# Reading a nanobody interface through its substitutions

Our target was a gamma-glutamylcyclotransferase family protein from Arcobacteraceae, possibly a single domain of it: MKYYLFVYGSMKKDFINHNRLINEKFIGNAISKNKYNMYPDSLYLFPYAIENEKIHHLKGELYILENSNIKDIDLFEGVPDFYYRKLIPVICNEVEINAYIYFRAFNNPNSFENQLQIDYWKKDFENFGVKLGEIFNIIKR

Our starting binder was this nanobody: DVQLQASGGGSVQAGGSLRLSCVASQNIVFDYIMGWYRQVPGSQRERVALIKFDSTSYAGSVEGRFTISRDNAKNSIYLQMNNLKPEDSAVYYCRAIGSGDYWGQGTQVTVSS

Computed backbone of the complex, before any changes:
Amino acid sequence: MKYYLFVYGSMKKDFINHNRLINEKFIGNAISKNKYNMYPDSLYLFPYAIENEKIHHLKGELYILENSNIKDIDLFEGVPDFYYRKLIPVICNEVEINAYIYFRAFNNPNSFENQLQIDYWKKDFENFGVKLGEIFNIIKR
Amino acid sequence: DVQLQASGGGSVQAGGSLRLSCVASQNIVFDYIMGWYRQVPGSQRERVALIKFDSTSYAGSVEGRFTISRDNAKNSIYLQMNNLKPEDSAVYYCRAIGSGDYWGQGTQVTVSS
């Protein structure tokens, strides 16, 4: 019925896709209890978390979905083709809470060699991605 | 509303190639998840290929043979289908997922032995 959602990327407050959570309840900043890894997209428009690379505790935000159907967020994320949803423990305000996260799906995994590994999606990354998109004429201003 | 117009279907011998096109009525091809599904009579539509920004995903049965691509200037996506097999015969539909969920009309692909 109600879902806890841990977001680490473009749905975070003040990021490009936060409108998906505008009517949901922000609980606080959170960190994943277990280790994963995260990479920026090649155009730096969004990051993706990798479940099977146990490198970093991921930093993000915890929400309660009070108004959204989780299936609508699944559709936006391109589940199951681009992401899959899994329940993981996160620490928020010193309390352990089980929350859903979206991990990148690999139907035809390519190497992430030479890509920056990150534990936090910064606004500077998104600003850089917008600039690249304008240069490549992919994003119109 | 978004309108999607699929084309490029036809009949081909096994081992042949076809290229499908889908034109969107609005400038959405980069921002939306775009892709191709197929359906044989009596079955549910199955995913064939999707593209989200610069990432792609393929069904296992077509991986290595089919390639999805986009042309943002033409507001279009394409499906290059190589080494076609009789089991690839189906009606192919394009789909756009973003602020809404839209389907195009189908285009028939028939692969004979």

The site combined aromatic and aliphatic side chains with exposed acids. From the binder's CDR2, Leu50, Lys52, Ser55 and Ser57 gathered around target Phe82, while framework Arg47 formed a salt bridge with the neighbouring target Asp81. Binder Phe53 rested on target Leu45 and Phe46, and binder Asp54 hydrogen-bonded to target Ser42. In CDR1, Phe30 lay against target Leu45 and Ile138, and in CDR3, Ile97 met target Leu75.

Every structure here was modelled, and every verdict on binding is a prediction drawn from the modelled interface, with nothing measured. Numbering runs sequentially along each chain, without an antibody scheme. A script chose the substitutions, and each mutant was built from and compared with the best design so far, the working design.

## F53G + G98D

Introduced into the starting nanobody, F53G + G98D produced a gain in predicted binding. In CDR2, Phe53 had lain on target Leu45 and Phe46, whereas glycine only grazed target Asp41 and Phe46. In CDR3, Gly98 had brushed target Arg20, and Asp98 now made a backbone hydrogen bond to it.

The whole pose shifted. Binder Phe30 reached target Leu43, binder Ile33 met target Glu77, and binder Tyr37 hydrogen-bonded to target Asp81, although binder Ser55 slipped off target Phe82. Removing a bulky ring may have let the nanobody settle differently, but we cannot divide the credit between the substitutions. This mutant became the working design.

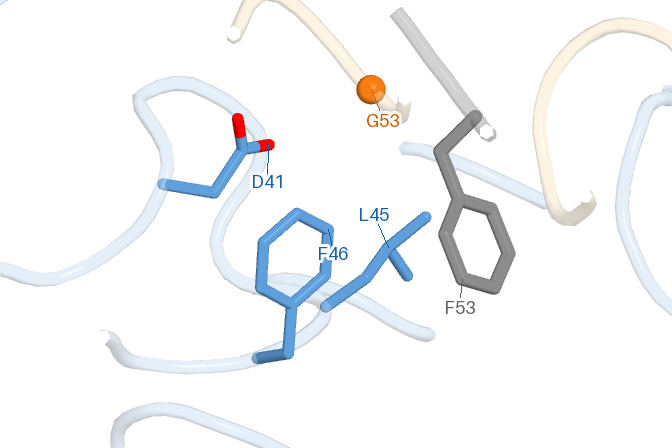
F53G near target Asp41, Leu45 and Phe46, with the old side chain gray, the new one orange and target residues blue. Each close-up shows one of several predicted models, with close polar atoms joined by dashes; only those that persist from model to model count as bonds in the text.

## I33T + L50W

Relative to the working design, I33T + L50W greatly weakened the predicted association. Ile33 in CDR1 had leaned on target Glu77 and Phe82, and Leu50 in CDR2 on target Asp81 and Phe82. The mutant found no reliable placement. A smaller, polar threonine and a much larger tryptophan could each have spoiled the fit around that target ring. We kept neither.

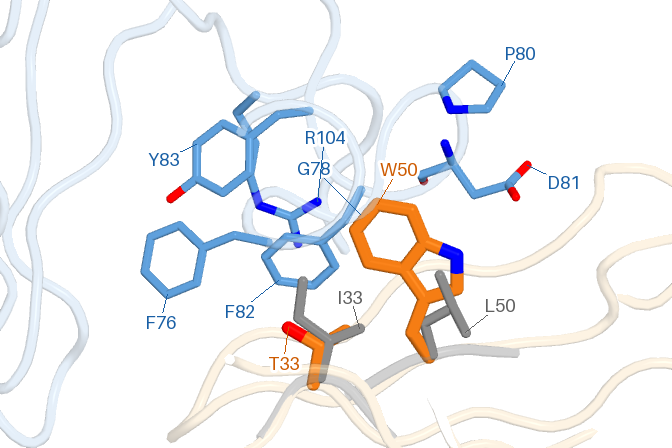
I33T + L50W laid onto the earlier pose, near target Phe76, Asp81, Phe82 and Tyr83.

## D101W

When the binder took on D101W, its expected engagement was severely impaired. Asp101 in CDR3 had sat against target Leu75. You might think tryptophan a better neighbour for leucine, yet no convincing complex emerged. Perhaps the ring was too large, or the aspartate helped to shape the loop. Asp101 stayed.

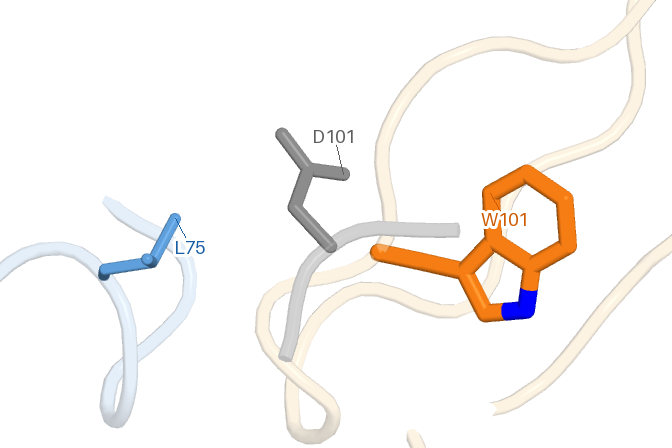
D101W beside target Leu75.

## R95T

Introduced into the working design, R95T produced a large loss in predicted binding. Arg95, at the base of CDR3, had only skimmed target Leu75, so its direct contacts hardly explain why the threonine mutant had no dependable pose. Its positive charge may have mattered near an acidic target surface, or it may have supported the loop. We retained the arginine.

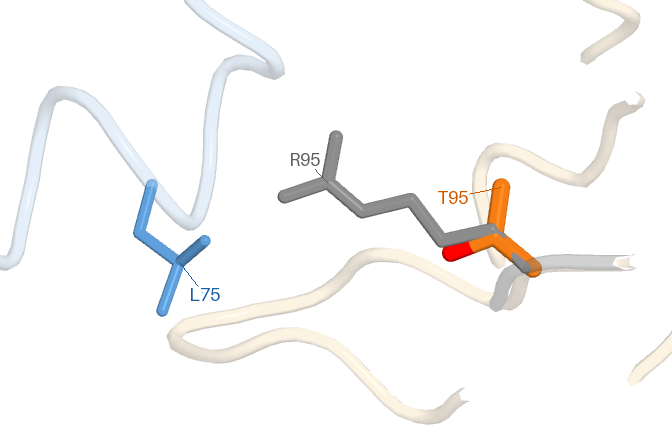
R95T laid onto the earlier pose, beside target Leu75.

## L50Y + I97V

Against the working design, L50Y + I97V sharply weakened the modelled association. Binder Leu50 had fitted against target Asp81 and Phe82, and binder Ile97 against target Leu75. The mutant could not be placed with confidence. A second aromatic at position 50 suggested crowding, but valine also shortened the side chain facing the target leucine, and either could have contributed. Both were dropped.

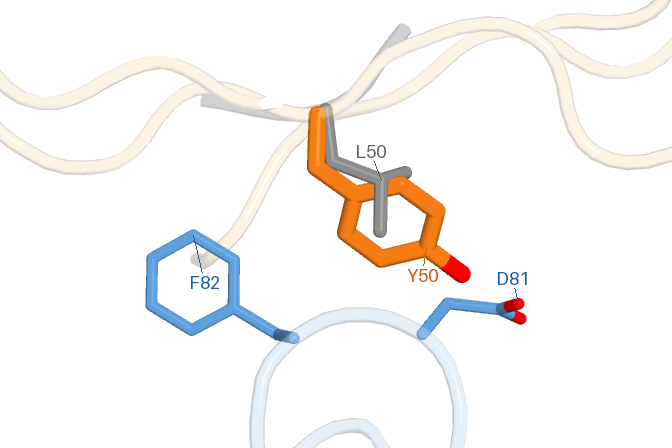
L50Y laid onto the earlier pose, beside target Asp81 and Phe82.

## S57A

With S57A, the binder's engagement was predicted to suffer badly. Ser57 in CDR2 had hydrogen-bonded to the backbone of target Asp81 while touching target Phe82. Alanine removed just the hydroxyl, and the pose became uncertain. Because this substitution came alone, we can reasonably infer that the small polar group helped position CDR2. The serine remained.

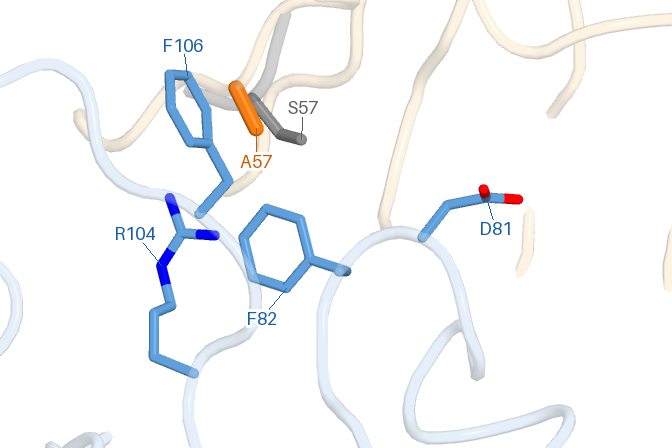
S57A laid onto the earlier pose, near target Asp81, Phe82, Arg104 and Phe106.

## S55G + G100E

Placed in the working design, S55G + G100E produced a loss in computed binding. Binder Ser55 had hydrogen-bonded to target Asp41 through both backbone and side chain, while glycine merely brushed target Phe82 and Arg104. In CDR3, Glu100 made no lasting contact where glycine had grazed target Leu75.

Binder Asp54 lost its backbone bond to target Asp41 and now sat close to that like charge. Binder Ile33 and Tyr37 also lost contacts, although binder Asn27 reached target Lys140. A loosened CDR2 is a plausible cause, but the glutamate's share is unknown. The working design stood.

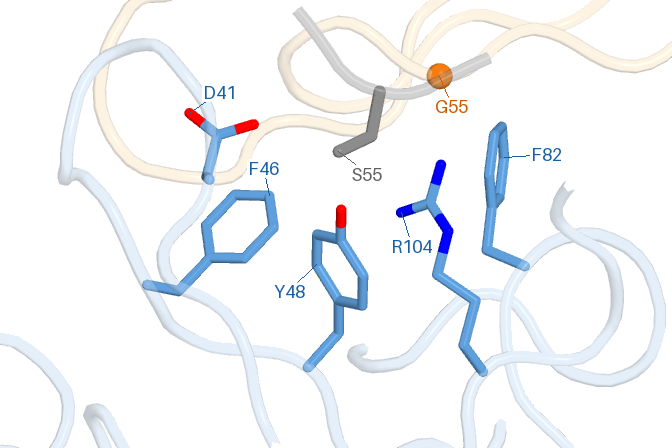
S55G near target Asp41, Phe46, Phe82 and Arg104.

## D31Y + I33A

Relative to the working design, D31Y + I33A strongly weakened the predicted association. Both positions belong to CDR1. Asp31 had held no steady contact, whereas Ile33 had rested on target Glu77 and Phe82, and the mutant yielded no trustworthy pose. Shrinking Ile33 had again accompanied a loss, suggesting that its bulk mattered, though it was never changed alone. We set the pair aside.

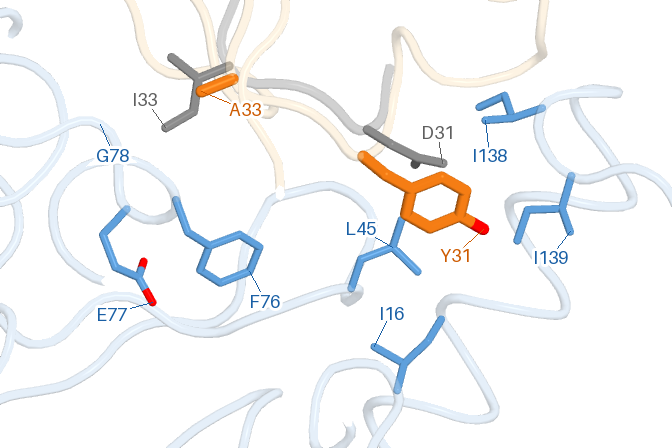
D31Y + I33A near target Leu45, Phe76, Glu77 and Ile138.

## L50A + I51R

Once the binder carried L50A + I51R, its expected engagement was heavily impaired. In CDR2, Leu50 had covered target Asp81 and Phe82, while Ile51 had scarcely reached that ring. No reliable arrangement remained. Alanine may have left a gap, and arginine may have disturbed the nanobody's own packing. Neither was carried forward.

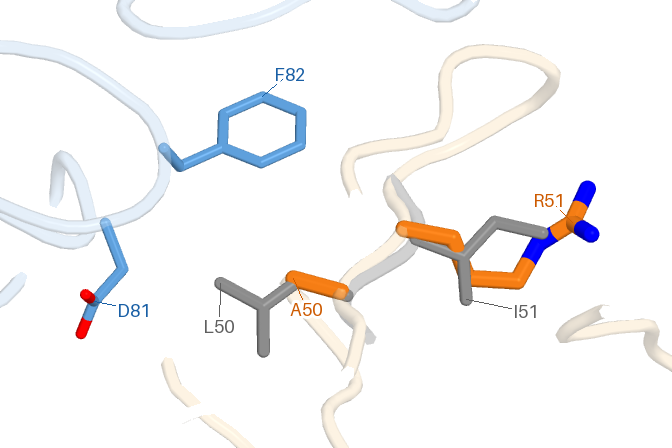
L50A + I51R laid onto the earlier pose, beside target Asp81 and Phe82.

## N27M

Introduced into the working design, N27M produced a loss in predicted binding. Asn27 in CDR1 had no persistent contact with the target, yet the methionine mutant lacked a well-defined pose. The contacts do not explain this result, and we kept the asparagine.

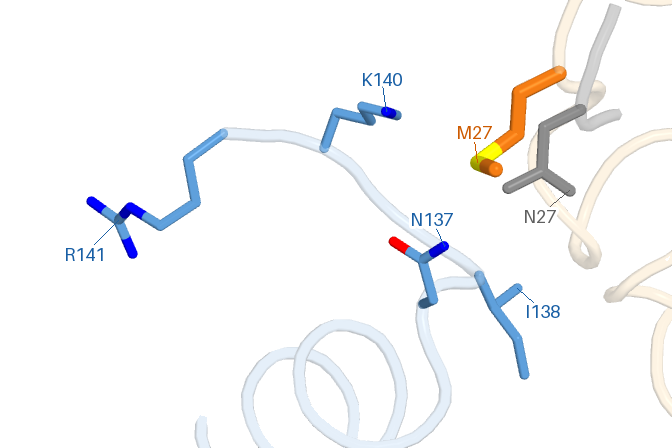
N27M near target Asn137, Ile138, Lys140 and Arg141.

## F30S

Compared with the working design, F30S greatly weakened the computed association. Binder Phe30 had nestled among target Leu43, Leu45 and Ile138, a hydrophobic patch well suited to an aromatic ring. Serine was too small and polar to cover such a surface, which probably explains why the mutant had no settled placement. Phe30 stayed.

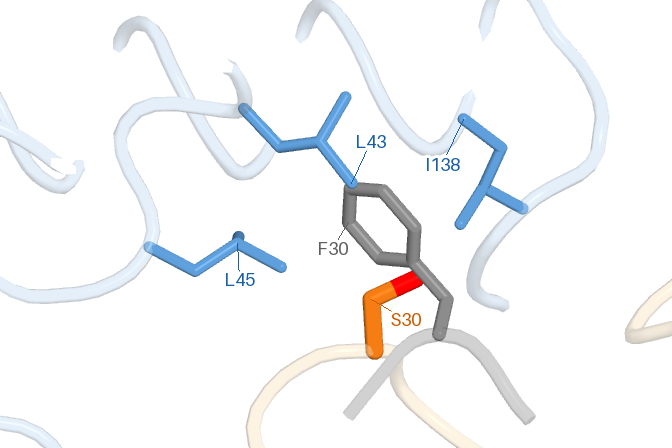
F30S beside target Leu43, Leu45 and Ile138.

## I28S + S57W

On taking I28S + S57W, the binder was predicted to engage far less well. Ile28 in CDR1 had made no steady contact, while binder Ser57 had bonded to the backbone of target Asp81 beside target Phe82. The pose was again unresolved. Tryptophan removed the hydroxyl, as alanine had, and added bulk, making position 57 the likelier cause, although I28S may have contributed. We discarded both.

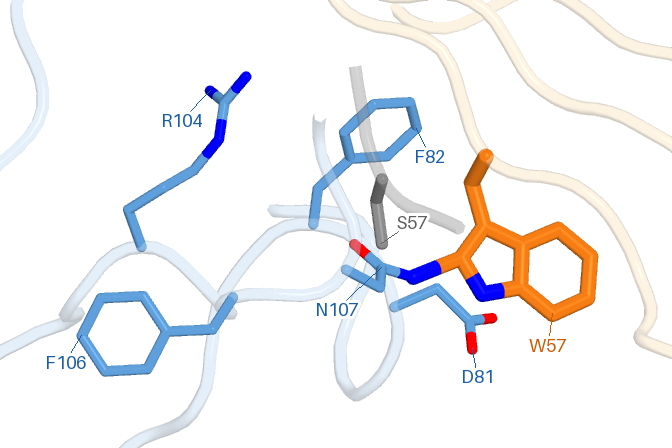
S57W near target Asp81, Phe82, Arg104, Phe106 and Asn107.

## N27F + I28T

Introduced into the working design, N27F + I28T produced essentially no net change in predicted binding. These CDR1 positions had lacked stable contacts. Now Phe27 brushed target Ile138 and Ile139, and Thr28 brushed the latter.

Binder Gln26 gained packing and a hydrogen bond with target Lys140, and binder Phe30 exchanged target Leu43 for Ile16. Meanwhile, binder Ile33 left target Glu77, and binder Ser55 lost its backbone bond to target Asp41. The gains and losses apparently cancelled, and the working design was unchanged. Notice that phenylalanine was tolerated here, so the methionine result was probably not simply about size or hydrophobicity.

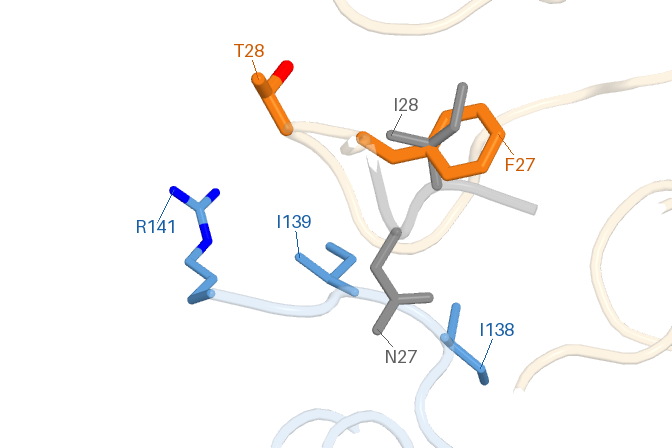
N27F + I28T, with the old binder laid onto the new pose, near target Ile138, Ile139 and Arg141.

## I97A

Relative to the working design, I97A weakened the modelled association. Alanine in CDR3 still touched target Leu75, as isoleucine had, and binder Tyr58 gained a backbone hydrogen bond to target Asn107. A methyl group buries less surface than a branched side chain, so the surviving contact was presumably worth less. We kept Ile97.

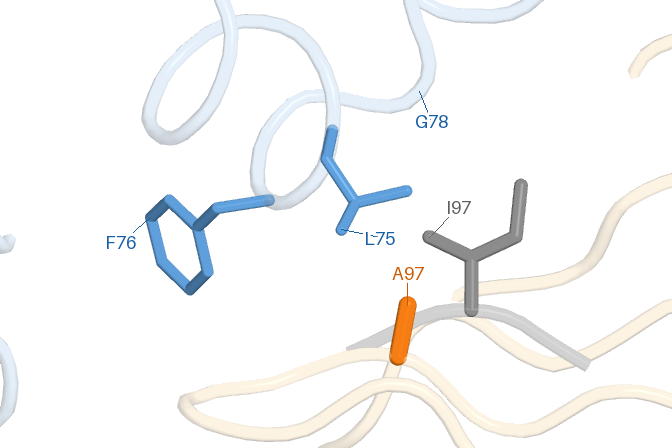
I97A near target Leu75, Phe76 and Gly78.

## D54G + G100S

When the binder took on D54G + G100S, its expected engagement was enhanced. In CDR2, Gly54 kept the backbone hydrogen bond to target Asp41 but gave up the aspartate's bond to target Ser42 and its packing against target Leu43. In CDR3, Ser100 had no steady partner, where glycine had skimmed target Leu75.

So the prediction improved while contacts disappeared. Removing a negative charge near target Asp41 may have helped, as may glycine's freedom in a turn, but an indirect effect of Ser100 cannot be excluded. This mutant became the working design.

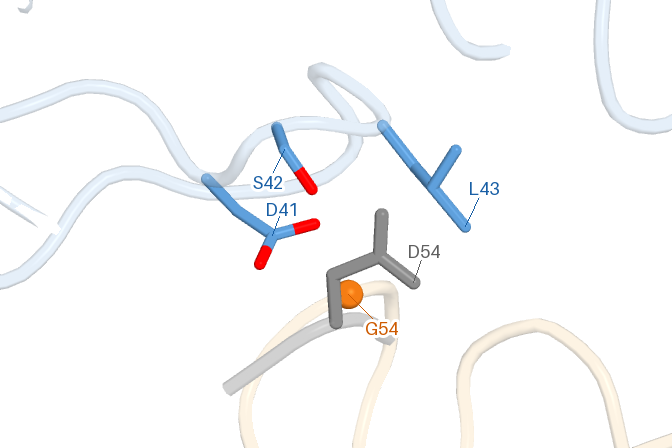
D54G beside target Asp41, Ser42 and Leu43.

## G54D + S57G

Introduced into this new working design, G54D + S57G produced a large loss in predicted binding. Binder Gly54 had bonded to target Asp41, and binder Ser57 to the backbone of target Asp81, but the mutant could not be reliably positioned. Earlier designs had held a pose with Asp54, whereas no replacement of Ser57 had, so the missing hydroxyl was the stronger suspect. We adopted neither substitution.

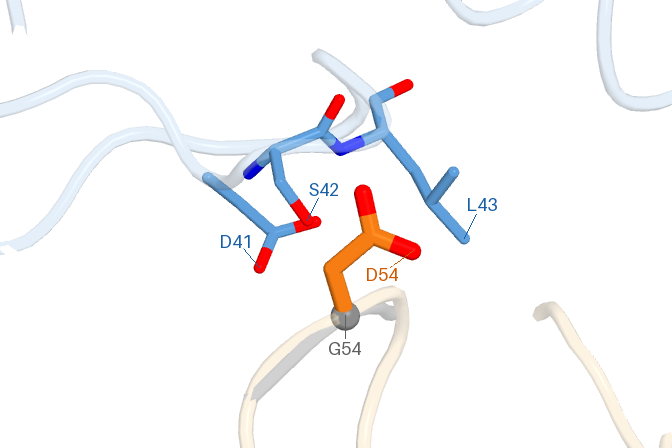
G54D laid onto the earlier pose, near target Asp41, Ser42 and Leu43.

## L50I

Relative to the working design, L50I greatly strengthened the predicted association. Binder Ile50 lay against target Asp81 and Phe82, just as leucine had. The difference appeared nearby: binder Tyr37 now packed against target Asp81, and binder Arg95 formed a salt bridge with it.

Isoleucine is the same size as leucine but branches closer to the backbone, and that shape may have let these residues close around the acid. Together with the tryptophan, tyrosine and alanine mutants, this suggested a space with little tolerance for a change in volume. L50I joined the working design.

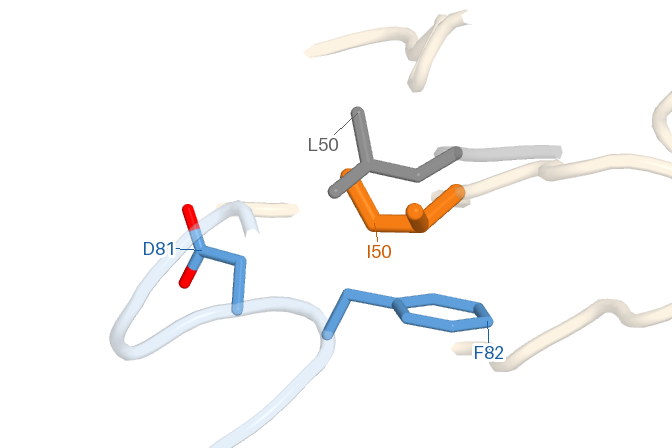
L50I beside target Asp81 and Phe82.

## S55Y

With S55Y, the binder's predicted engagement was severely impaired. Binder Tyr55 kept the backbone bond to target Asp41 and the contact with target Phe82. It also reached target Arg104 and hydrogen-bonded to the backbone of target Phe106. However, the serine's side-chain bond to target Asp41 vanished, binder Thr56 lost its backbone bond to target Arg104, and binder Ile33 left target Glu77. The large ring seems to have gained contacts at the expense of the surrounding fit. We retained Ser55.

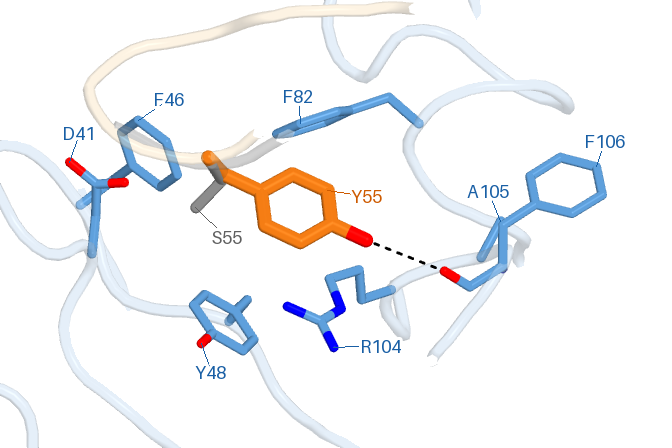
S55Y near target Asp41, Phe82, Arg104 and Phe106.

## What this target wants from a binder

The best design carried L50I + F53G + D54G + G98D + G100S. Its modelled interface was confident, and its predicted binding was far better than at the start.

Here is its sequence: DVQLQASGGGSVQAGGSLRLSCVASQNIVFDYIMGWYRQVPGSQRERVAIIKGGSTSYAGSVEGRFTISRDNAKNSIYLQMNNLKPEDSAVYYCRAIDSSDYWGQGTQVTVSS

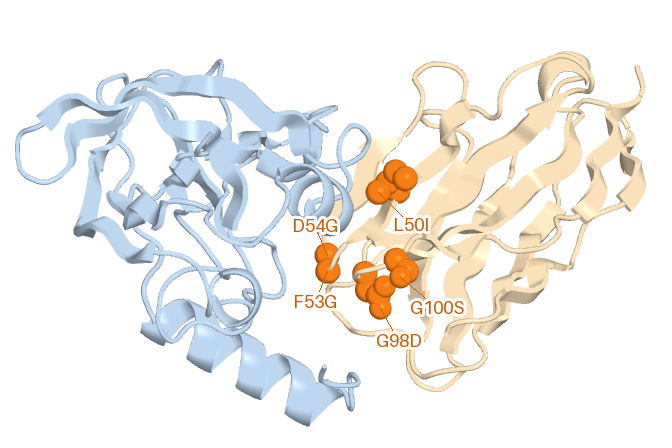
The final complex, with the target pale blue, the binder pale orange and side chains that differ from the start as orange spheres.

The predictions favored a close fit around target Asp81 and Phe82. That meant a branched aliphatic residue at binder position 50, with Ile33 beside the target ring, and the binder's Tyr37 and positively charged Arg95 addressing the acid. They also favored an aromatic at binder position 30 for target Leu43, Leu45 and Ile138, and the binder's Ile97 and Asp101 against target Leu75.

Near target Asp41, they favored a compact CDR2, with Ser55 supplying a hydroxyl and with glycines at 53 and 54, though each glycine arrived with another substitution. Binder Ser57 also appeared worth keeping: it was not among the final model's main contacts, but every mutant that replaced it fared much worse.

The predictions argued against large aromatics at binder positions 55 and 101, and probably 50 and 57, against trimming the hydrophobic side chains at 30 and 97, and tentatively against an acid beside target Asp41. Above all, they favored side chains whose shape let neighbouring residues keep or improve their contacts.